Biochemist: A tryptophan on the last helix marks this site on a bacterial rhodanese-related sulfurtransferase. The target sequence is: MYLLAMVMKQITVDIFEWLQNWYKKQCDGDWEHLYGIKIENIDNPGWSVSVDLIDTALTNRAFEKIQYDHGDDNWLICQVKDNKFEGAGDSDKLVEILSMFKQWVDNS

The starting binder is a nanobody: EVQLVESGGGLVQPGRSLTLSCAASGFSLFIRPVGWYRQAPGKQRELVAAIGSGEPHYADSVKGRFTISRDNAKNSIYLQMNSLRPEDTALYYCAANNFTTNSLYWGQGTQVTVSS

The predicted pose of the binder on its target:
């Protein structure tokens, strides 16, 4: 009923608050001095997201690469490579990239 | 172009089985909350089954008879419907979370009719 509908829509979460809390959990006195999260614009236009996974619970966790390209206004790539979560997409994809990272983290 | 396309509906006798398929194009179903809704004539659309980051969820009326699954390689979800009953007769819709608008993408629906 209402709970099932909330599962389908995902309970609305401030994705930046979630990301902030995830980052805080990785801080152990050492990790935060070497590693972190980068969110940048790229010349496509678009977004690039990089999250360091070394010494986190996600180290060596499998991620099935996601990639599609339906033109300059609808493309996305998310993968885990070299101990980093890497996402990139067109200008409308920032929330989707971060949401895919969150879903992957939660899928344990 | 973003699309969800359902298939596999039809006319079946009570007690039989049917498998519905939903293929996505223009976006990925990987890890995305997805599910099946149904609408019988004169009734409100109701959630049948959903799968997200954890265990699948089912409406009470279909628990033990229906199974939702996801095939990431085919960018598709399925609904296995066993022990079908006349009250399962409905137009079945595939739905997927739209992270950008916090709403749902919908398919056009596939008709399932369970009748003697």
């Amino acid at each position: 009923m209402y709970l099932l509908a909330m599962v389908m829509k995902q309970i609305t979460v401030d994705i930046f608050e979630w990301l902030q809390n995830w980052y805080k959990k990785q801080c152990d006195g050492d990790w935060e001095h070497l590693y972190g999260i980068k969110i940048e614009n790229i010349d496509n236009p678009g977004w690039s997201v990089s999250v360091d996974l070394i010494d986190t619970a996600l180290t060596n966790r499998a991620f099935e690469k996601i990639q599609y390209d339906h033109g300059d206004d609808n493309w996305l790539i998310c993968q885990v490579k070299d101990n980093k979560f890497e996402g990139a997409g067109d200008s409308d994809k920032l929330v989707e990239i971060l949401s895919m990272f969150k879903q992957w983290v939660d899928n344990s | 172009e973003v699309q969800l396309v359902e298939s596999g509906g039809g006319l079946v006798q009570p007690g039989r089985s049917l498998t519905l398929s939903c293929a996505a194009s223009g976006f990925s179903l990987f890890i995305r909350p997805v599910g099946w809704y149904r609408q019988a004539p004169g009734k409100q659309r109701e959630l049948v089954a959903a799968i997200g980051s954890g265990e699948p969820h089912y409406a009470d009326s279909v628990k033990g008879r229906f199974t939702i699954s996801r095939d990431n390689a085919k960018n598709s979800i399925y609904l296995q419907m066993n022990s079908l009953r006349p009250e399962d007769t409905a137009l079945y819709y595939c739905a997927a979370n739209n992270f950008t608008t916090n709403s749902l993408y919908w398919g056009q629906g596939t008709q399932v009719t369970v009748s003697s």

Structural biologist: The structures here are models, so every effect on binding is a prediction rather than a measurement.

Biochemist: Is the variant with histidine in place of Pro33, in the binder's CDR1 loop, a stronger binder?

Structural biologist: No, it's predicted to be weaker. Neither it nor the start settles into a reliable position on the target, so contacts can't explain the difference. The start remains the working design.

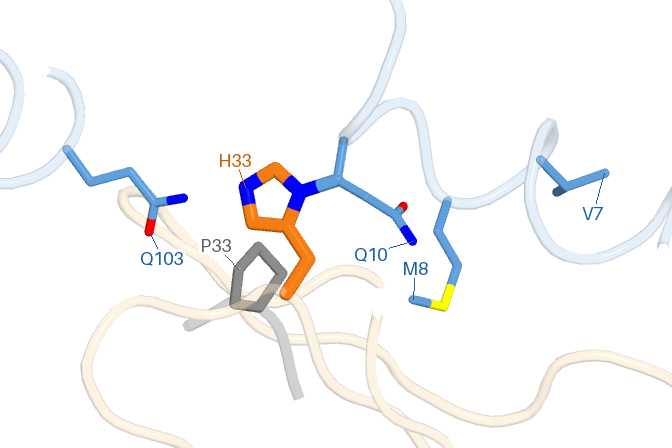
Histidine (orange) in place of Pro33 (gray), with target Val7, Met8, Gln10 and Gln103 in blue. Here and below, any dashes link polar atoms that lie close in one sampled model; the text counts only contacts that most of the models share.

Biochemist: Take glycine in place of both Phe27 in CDR1 and Leu104 in CDR3. Does that retain, exceed or fall short of the working design's binding?

Structural biologist: It falls short in the prediction. Removing two hydrophobic side chains may loosen the loops, but there is no dependable model of the complex to support that.

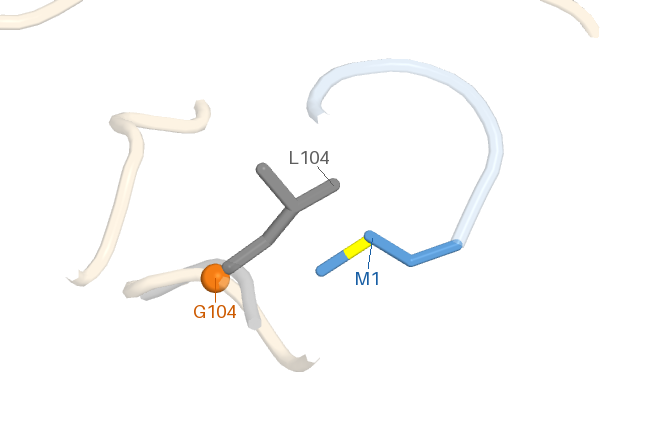
Glycine in place of Leu104, with target Met1 and the old binder overlaid on the new pose.

Biochemist: Does arginine in place of Ser28, in CDR1, tend to improve or spoil binding?

Structural biologist: It tends to spoil predicted binding. A small polar side chain becomes long and positive, though the binder's placement is too uncertain to say why that hurts.

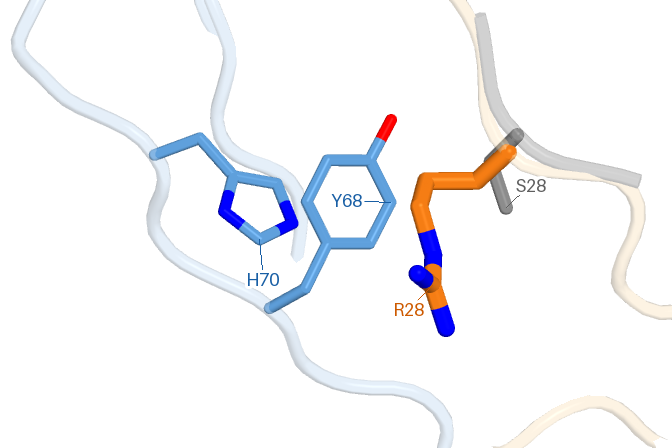
Arginine in place of Ser28, with target Tyr68 and His70 and the old binder overlaid on the new pose.

Biochemist: Should valine in place of Phe99, in CDR3, be avoided?

Structural biologist: Yes, modelled binding drops. Valine has less reach and surface than an aromatic ring, but with neither version convincingly docked, that explanation is a guess.

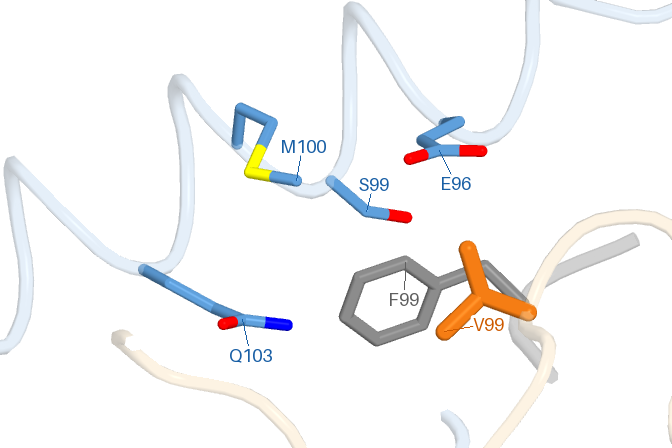
Valine in place of Phe99, with target Glu96, Ser99, Met100 and Gln103.

Biochemist: Does tyrosine in place of Pro33 make a stronger binder?

Structural biologist: No, it's expected to be weaker, and its position is still unresolved. Since histidine also loses here, proline's rigid backbone or compact size may suit CDR1.

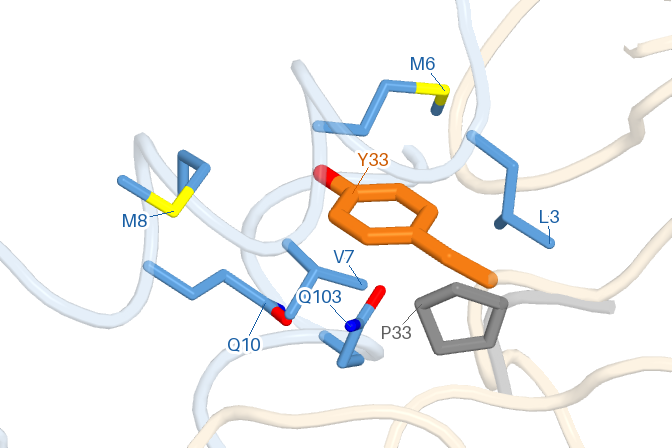
Tyrosine in place of Pro33, with target residues including Val7, Met8, Gln10 and Gln103.

Biochemist: How does tyrosine in place of Ile31, also in CDR1, compare with the working design?

Structural biologist: It far exceeds it in predicted binding, and the binder now has a well-defined position. Tyr31 lies against target Phe63, Ile66 and Trp104, and hydrogen-bonds to the backbone of target Glu64. A ring with a polar tip seems well suited to a hydrophobic patch edged by exposed backbone. This becomes the working design.

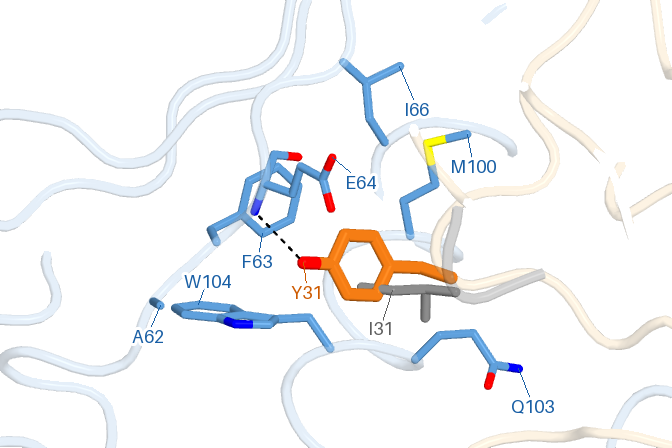
Tyrosine in place of Ile31, with target residues including Phe63, Glu64, Ile66 and Trp104.

Biochemist: Tell me whether valine in place of Phe30, in CDR1, together with tyrosine in place of Phe99, improves or spoils binding.

Structural biologist: The pair improves computed binding, and both swaps carry forward. Val30 touches target Glu64 and Ile66, as phenylalanine does. On the target helix, Tyr99 keeps Glu96 and Ser99 while trading Gln103 for Val95 and Met100. Elsewhere, binder Tyr31 now rests against target Glu64, binder Thr100 hydrogen-bonds to the backbone of target Asp92, and binder Pro33 leaves target Met8. Neither swap can take the credit alone.

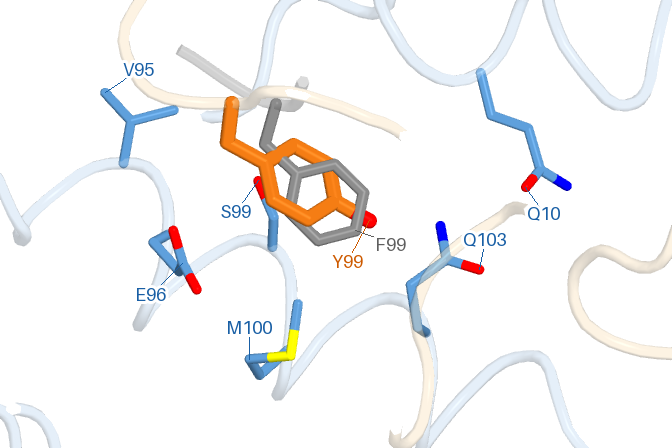
Tyrosine in place of Phe99, with target residues including Val95, Glu96, Ser99 and Met100.

Biochemist: Should leucine in place of Ser53, in CDR2, be avoided?

Structural biologist: Yes, predicted binding drops. Either side chain meets target Asp106 and Asn107, but with leucine, binder Pro33 loses target Gln103 and binder Tyr99 loses target Val95. A larger, greasy group probably fits this polar spot poorly.

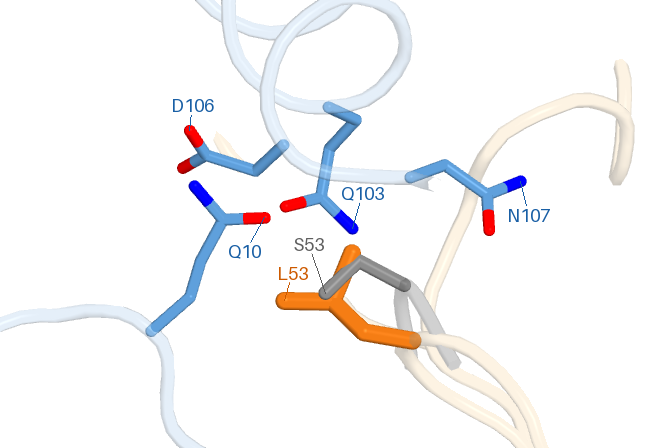
Leucine in place of Ser53, with target Gln10, Gln103, Asp106 and Asn107.

Biochemist: Is binding stronger with leucine in place of Tyr31 and, in CDR2, alanine in place of Tyr58?

Structural biologist: No, it's modelled as weaker. Leu31 keeps target Trp104 and makes a backbone hydrogen bond to target Gln103, but gives up Phe63 and Glu64. Binder Val30, Ser53 and Tyr99 also shed contacts, although Ser53 gains a backbone hydrogen bond to target Asn107. Position 58 only grazes target Leu4 either way, so I suspect the loss of Tyr31, though the pairing leaves that open.

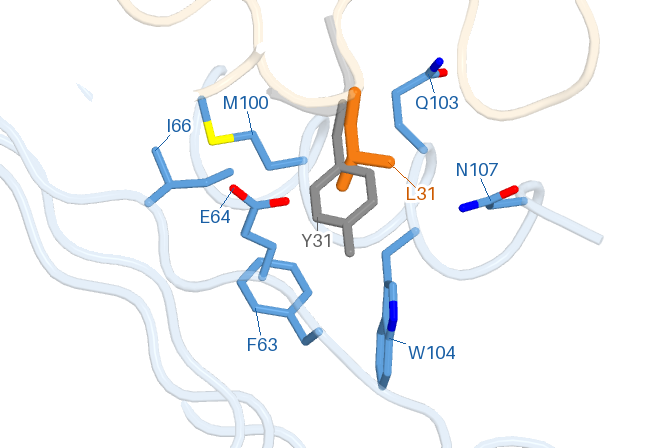
Leucine in place of Tyr31, with target residues including Phe63, Glu64, Gln103 and Trp104.

Biochemist: Does valine in place of Ser28 retain, exceed or fall short of the working design's binding?

Structural biologist: It's predicted to retain it. Val28 keeps target Tyr68 and adds Ile66, and binder Tyr31 and Pro33 gain contacts too. However, binder Tyr99 loses target Val95 and Met100, and the hydrogen bond to target Asp92 goes. Gains in CDR1 may offset losses in CDR3. The working design keeps serine.

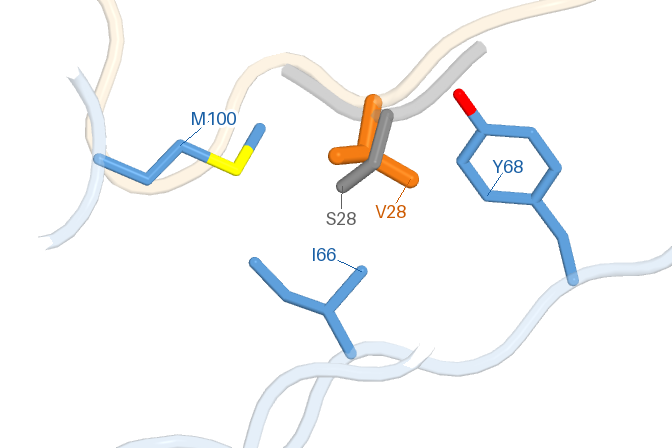
Valine in place of Ser28, with target Ile66, Tyr68 and Met100.

Biochemist: Do leucine in place of Pro33 and, in CDR3, threonine in place of Asn102 tend to help or harm?

Structural biologist: They tend to harm modelled binding. Pro33 rests on target Gln103, whereas leucine finds no lasting partner. Asn102 sits against target Ile11, whereas threonine merely brushes target Lys9. Either loss could be responsible.

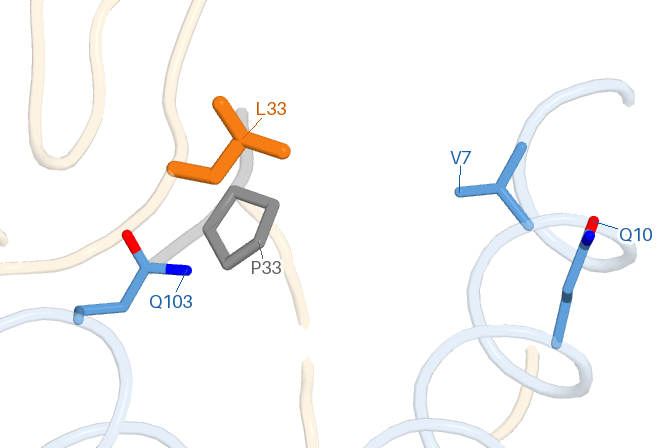
Leucine in place of Pro33, with target Val7, Gln10 and Gln103.

Biochemist: Should tyrosine in place of Ser53 be kept or avoided?

Structural biologist: Avoided, as binding is expected to drop. The ring contacts target Gln103 instead of Asp106 and Asn107. Taken with the leucine variant, this suggests that the end of the target helix accommodates a small side chain more easily.

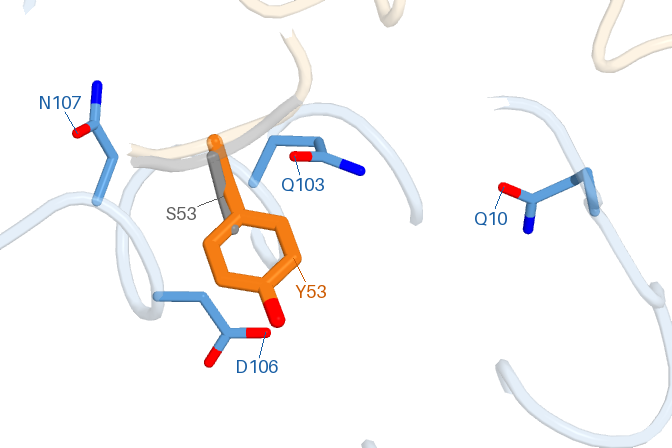
Tyrosine in place of Ser53, with target Gln10, Gln103, Asp106 and Asn107.

Biochemist: Is the variant with leucine in place of Asn97, in CDR3, a stronger binder?

Structural biologist: Yes, it's predicted to be stronger, and it becomes the working design. Asparagine has no consistent contact, while leucine reaches target Gln10, plausibly along the nonpolar part of that side chain. The binder also shifts: its Tyr31 backbone hydrogen-bonds to target Gln103, which its Tyr99 now touches too. It lets go of contacts with target Met8, Val95 and Asp92, so the benefit may reflect the new seating as a whole.

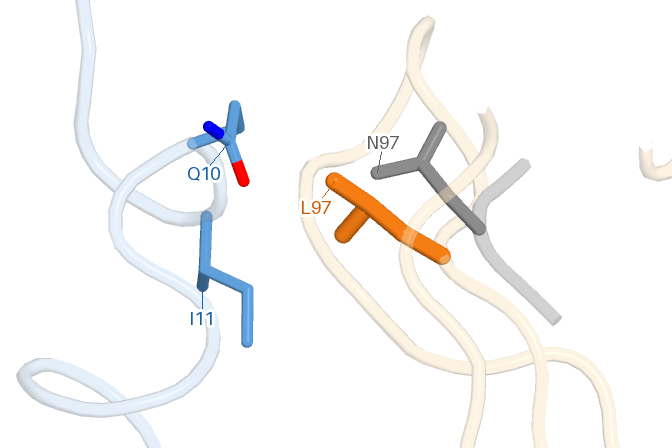
Leucine in place of Asn97, with target Gln10 and Ile11.

Biochemist: Where does valine in place of Tyr31 stand against that working design?

Structural biologist: It falls far short in predicted binding, and no reliable docking remains. Tyr31 touches target Phe63, Trp104 and Asn107, and hydrogen-bonds with Glu64 and Gln103. Valine, like the original isoleucine, is branched and lacks both ring and hydroxyl, so it probably can't span that patch.

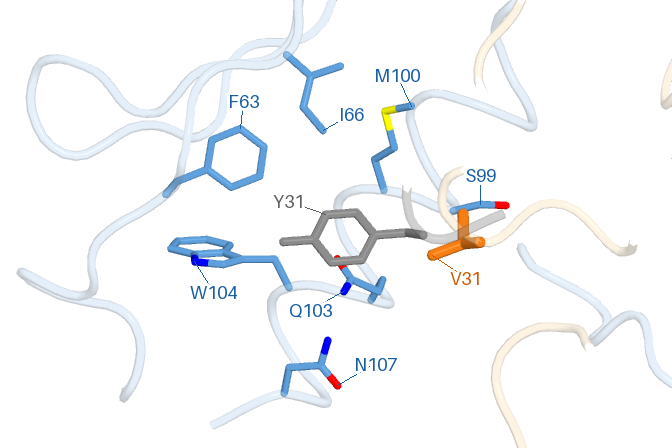
Valine in place of Tyr31, overlaid on the earlier pose, with target residues including Phe63, Trp104 and Asn107.

Biochemist: Do tyrosine in place of Phe27 and methionine in place of the binder's Leu104 improve or spoil binding?

Structural biologist: They spoil it badly in the prediction, leaving the binder's position uncertain. The contacts don't explain this, since Phe27 only skims target Tyr68 and Leu104 has no stable target partner. One or both may support the shape of the loops.

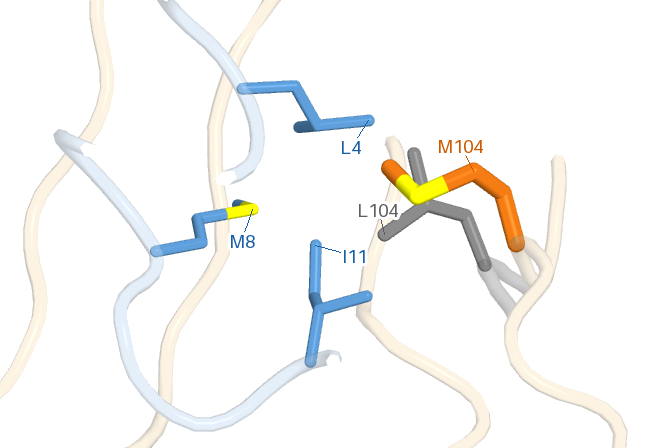
Methionine in place of Leu104, overlaid on the earlier pose, with target Leu4, Met8 and Ile11.

Biochemist: Should serine in place of Arg32, in CDR1, be avoided?

Structural biologist: Yes, computed binding drops sharply, and the complex is no longer well defined. Arg32 forms a salt bridge with target Glu96. Serine has neither the charge nor the length for it, which suggests that the bridge helps anchor the binder.

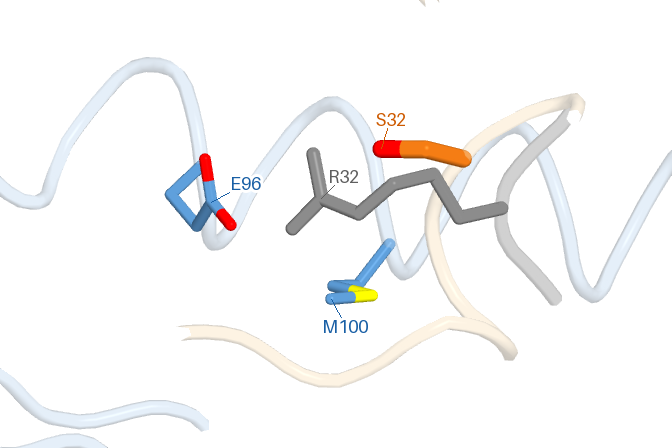
Serine in place of Arg32, overlaid on the earlier pose, with target Glu96 and Met100.

Biochemist: Do glutamine in place of Gly26 and phenylalanine in place of Val30, both in CDR1, give a stronger binder?

Structural biologist: No, a weaker one is predicted. Gln26 preserves the backbone hydrogen bond to target Asn74 and adds contact with His70. But where Val30 sits against target Glu64 and Ile66, Phe30 only grazes Ile66 and Met100. The binder shifts, making new contacts with target Ile66 and Met8 but losing its Tyr31 hydrogen bond to target Gln103. The ring may be too bulky, or the loop may need glycine's flexibility.

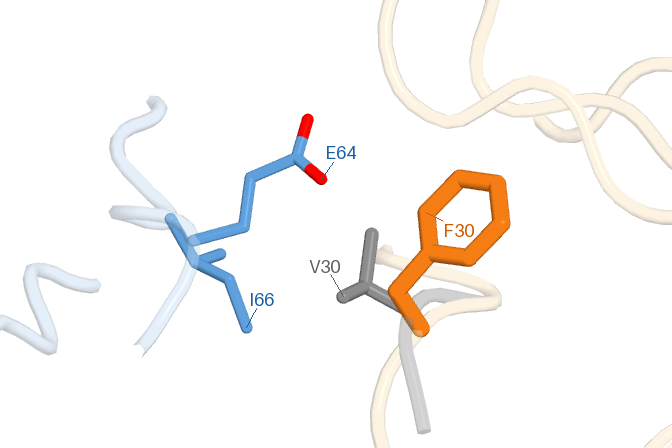
Phenylalanine in place of Val30, with target Glu64 and Ile66.

Biochemist: Does phenylalanine in place of Tyr99 retain, exceed or fall short of the working design's binding?

Structural biologist: It retains it in the models. The ring still meets target Ser99, Met100 and Gln103 but loses Glu96, while a shift brings binder Leu47 against target Val7. The hydroxyl appears dispensable here, though the working design keeps tyrosine.

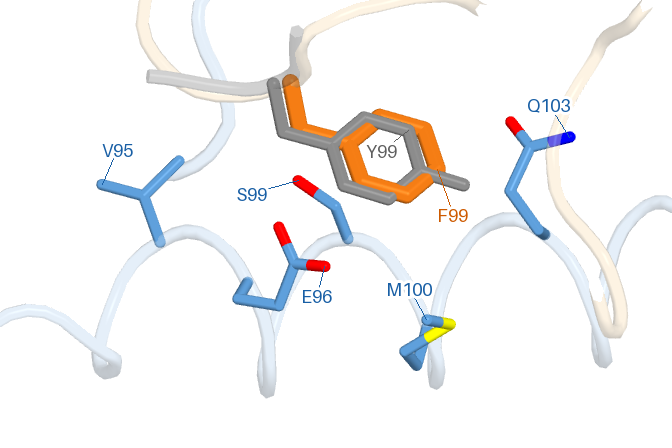
Phenylalanine in place of Tyr99, with target Val95, Glu96, Ser99, Met100 and Gln103.

Biochemist: Which variant ranks highest overall?

Structural biologist: The one with valine in place of Phe30, tyrosine in place of Ile31, leucine in place of Asn97 and tyrosine in place of Phe99. It has a confidently modelled interface and is predicted to bind far better than the start. Its sequence is: EVQLVESGGGLVQPGRSLTLSCAASGFSLVYRPVGWYRQAPGKQRELVAAIGSGEPHYADSVKGRFTISRDNAKNSIYLQMNSLRPEDTALYYCAALNYTTNSLYWGQGTQVTVSS

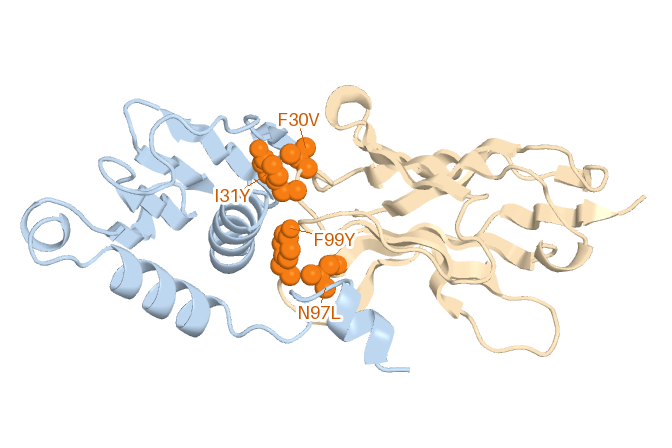
The whole final complex, with the target pale blue, the binder pale orange and side chains that differ from the start as orange spheres.

Biochemist: So what does this target want from a binder?

Structural biologist: Above all, the predictions favor tyrosine at binder position 31, set against target Phe63 and Trp104 and bonded to the Glu64 backbone, with arginine at 32 to pair with target Glu96. In CDR3, they favor leucine at 97 against target Gln10 and an aromatic ring at 99 along the target helix, either tyrosine or phenylalanine. They also prefer compact proline at 33 and small serine at 53. Valine at 30 looks useful, though the evidence comes only from paired swaps.

They weigh against aliphatic side chains at binder position 31, removing the arginine at 32, adding bulk at 33 or 53, and, less certainly, arginine at 28 or valine at 99. The binder's Phe27 and Leu104 are best left alone too: they scarcely meet the target, yet changing them together lowers predicted binding.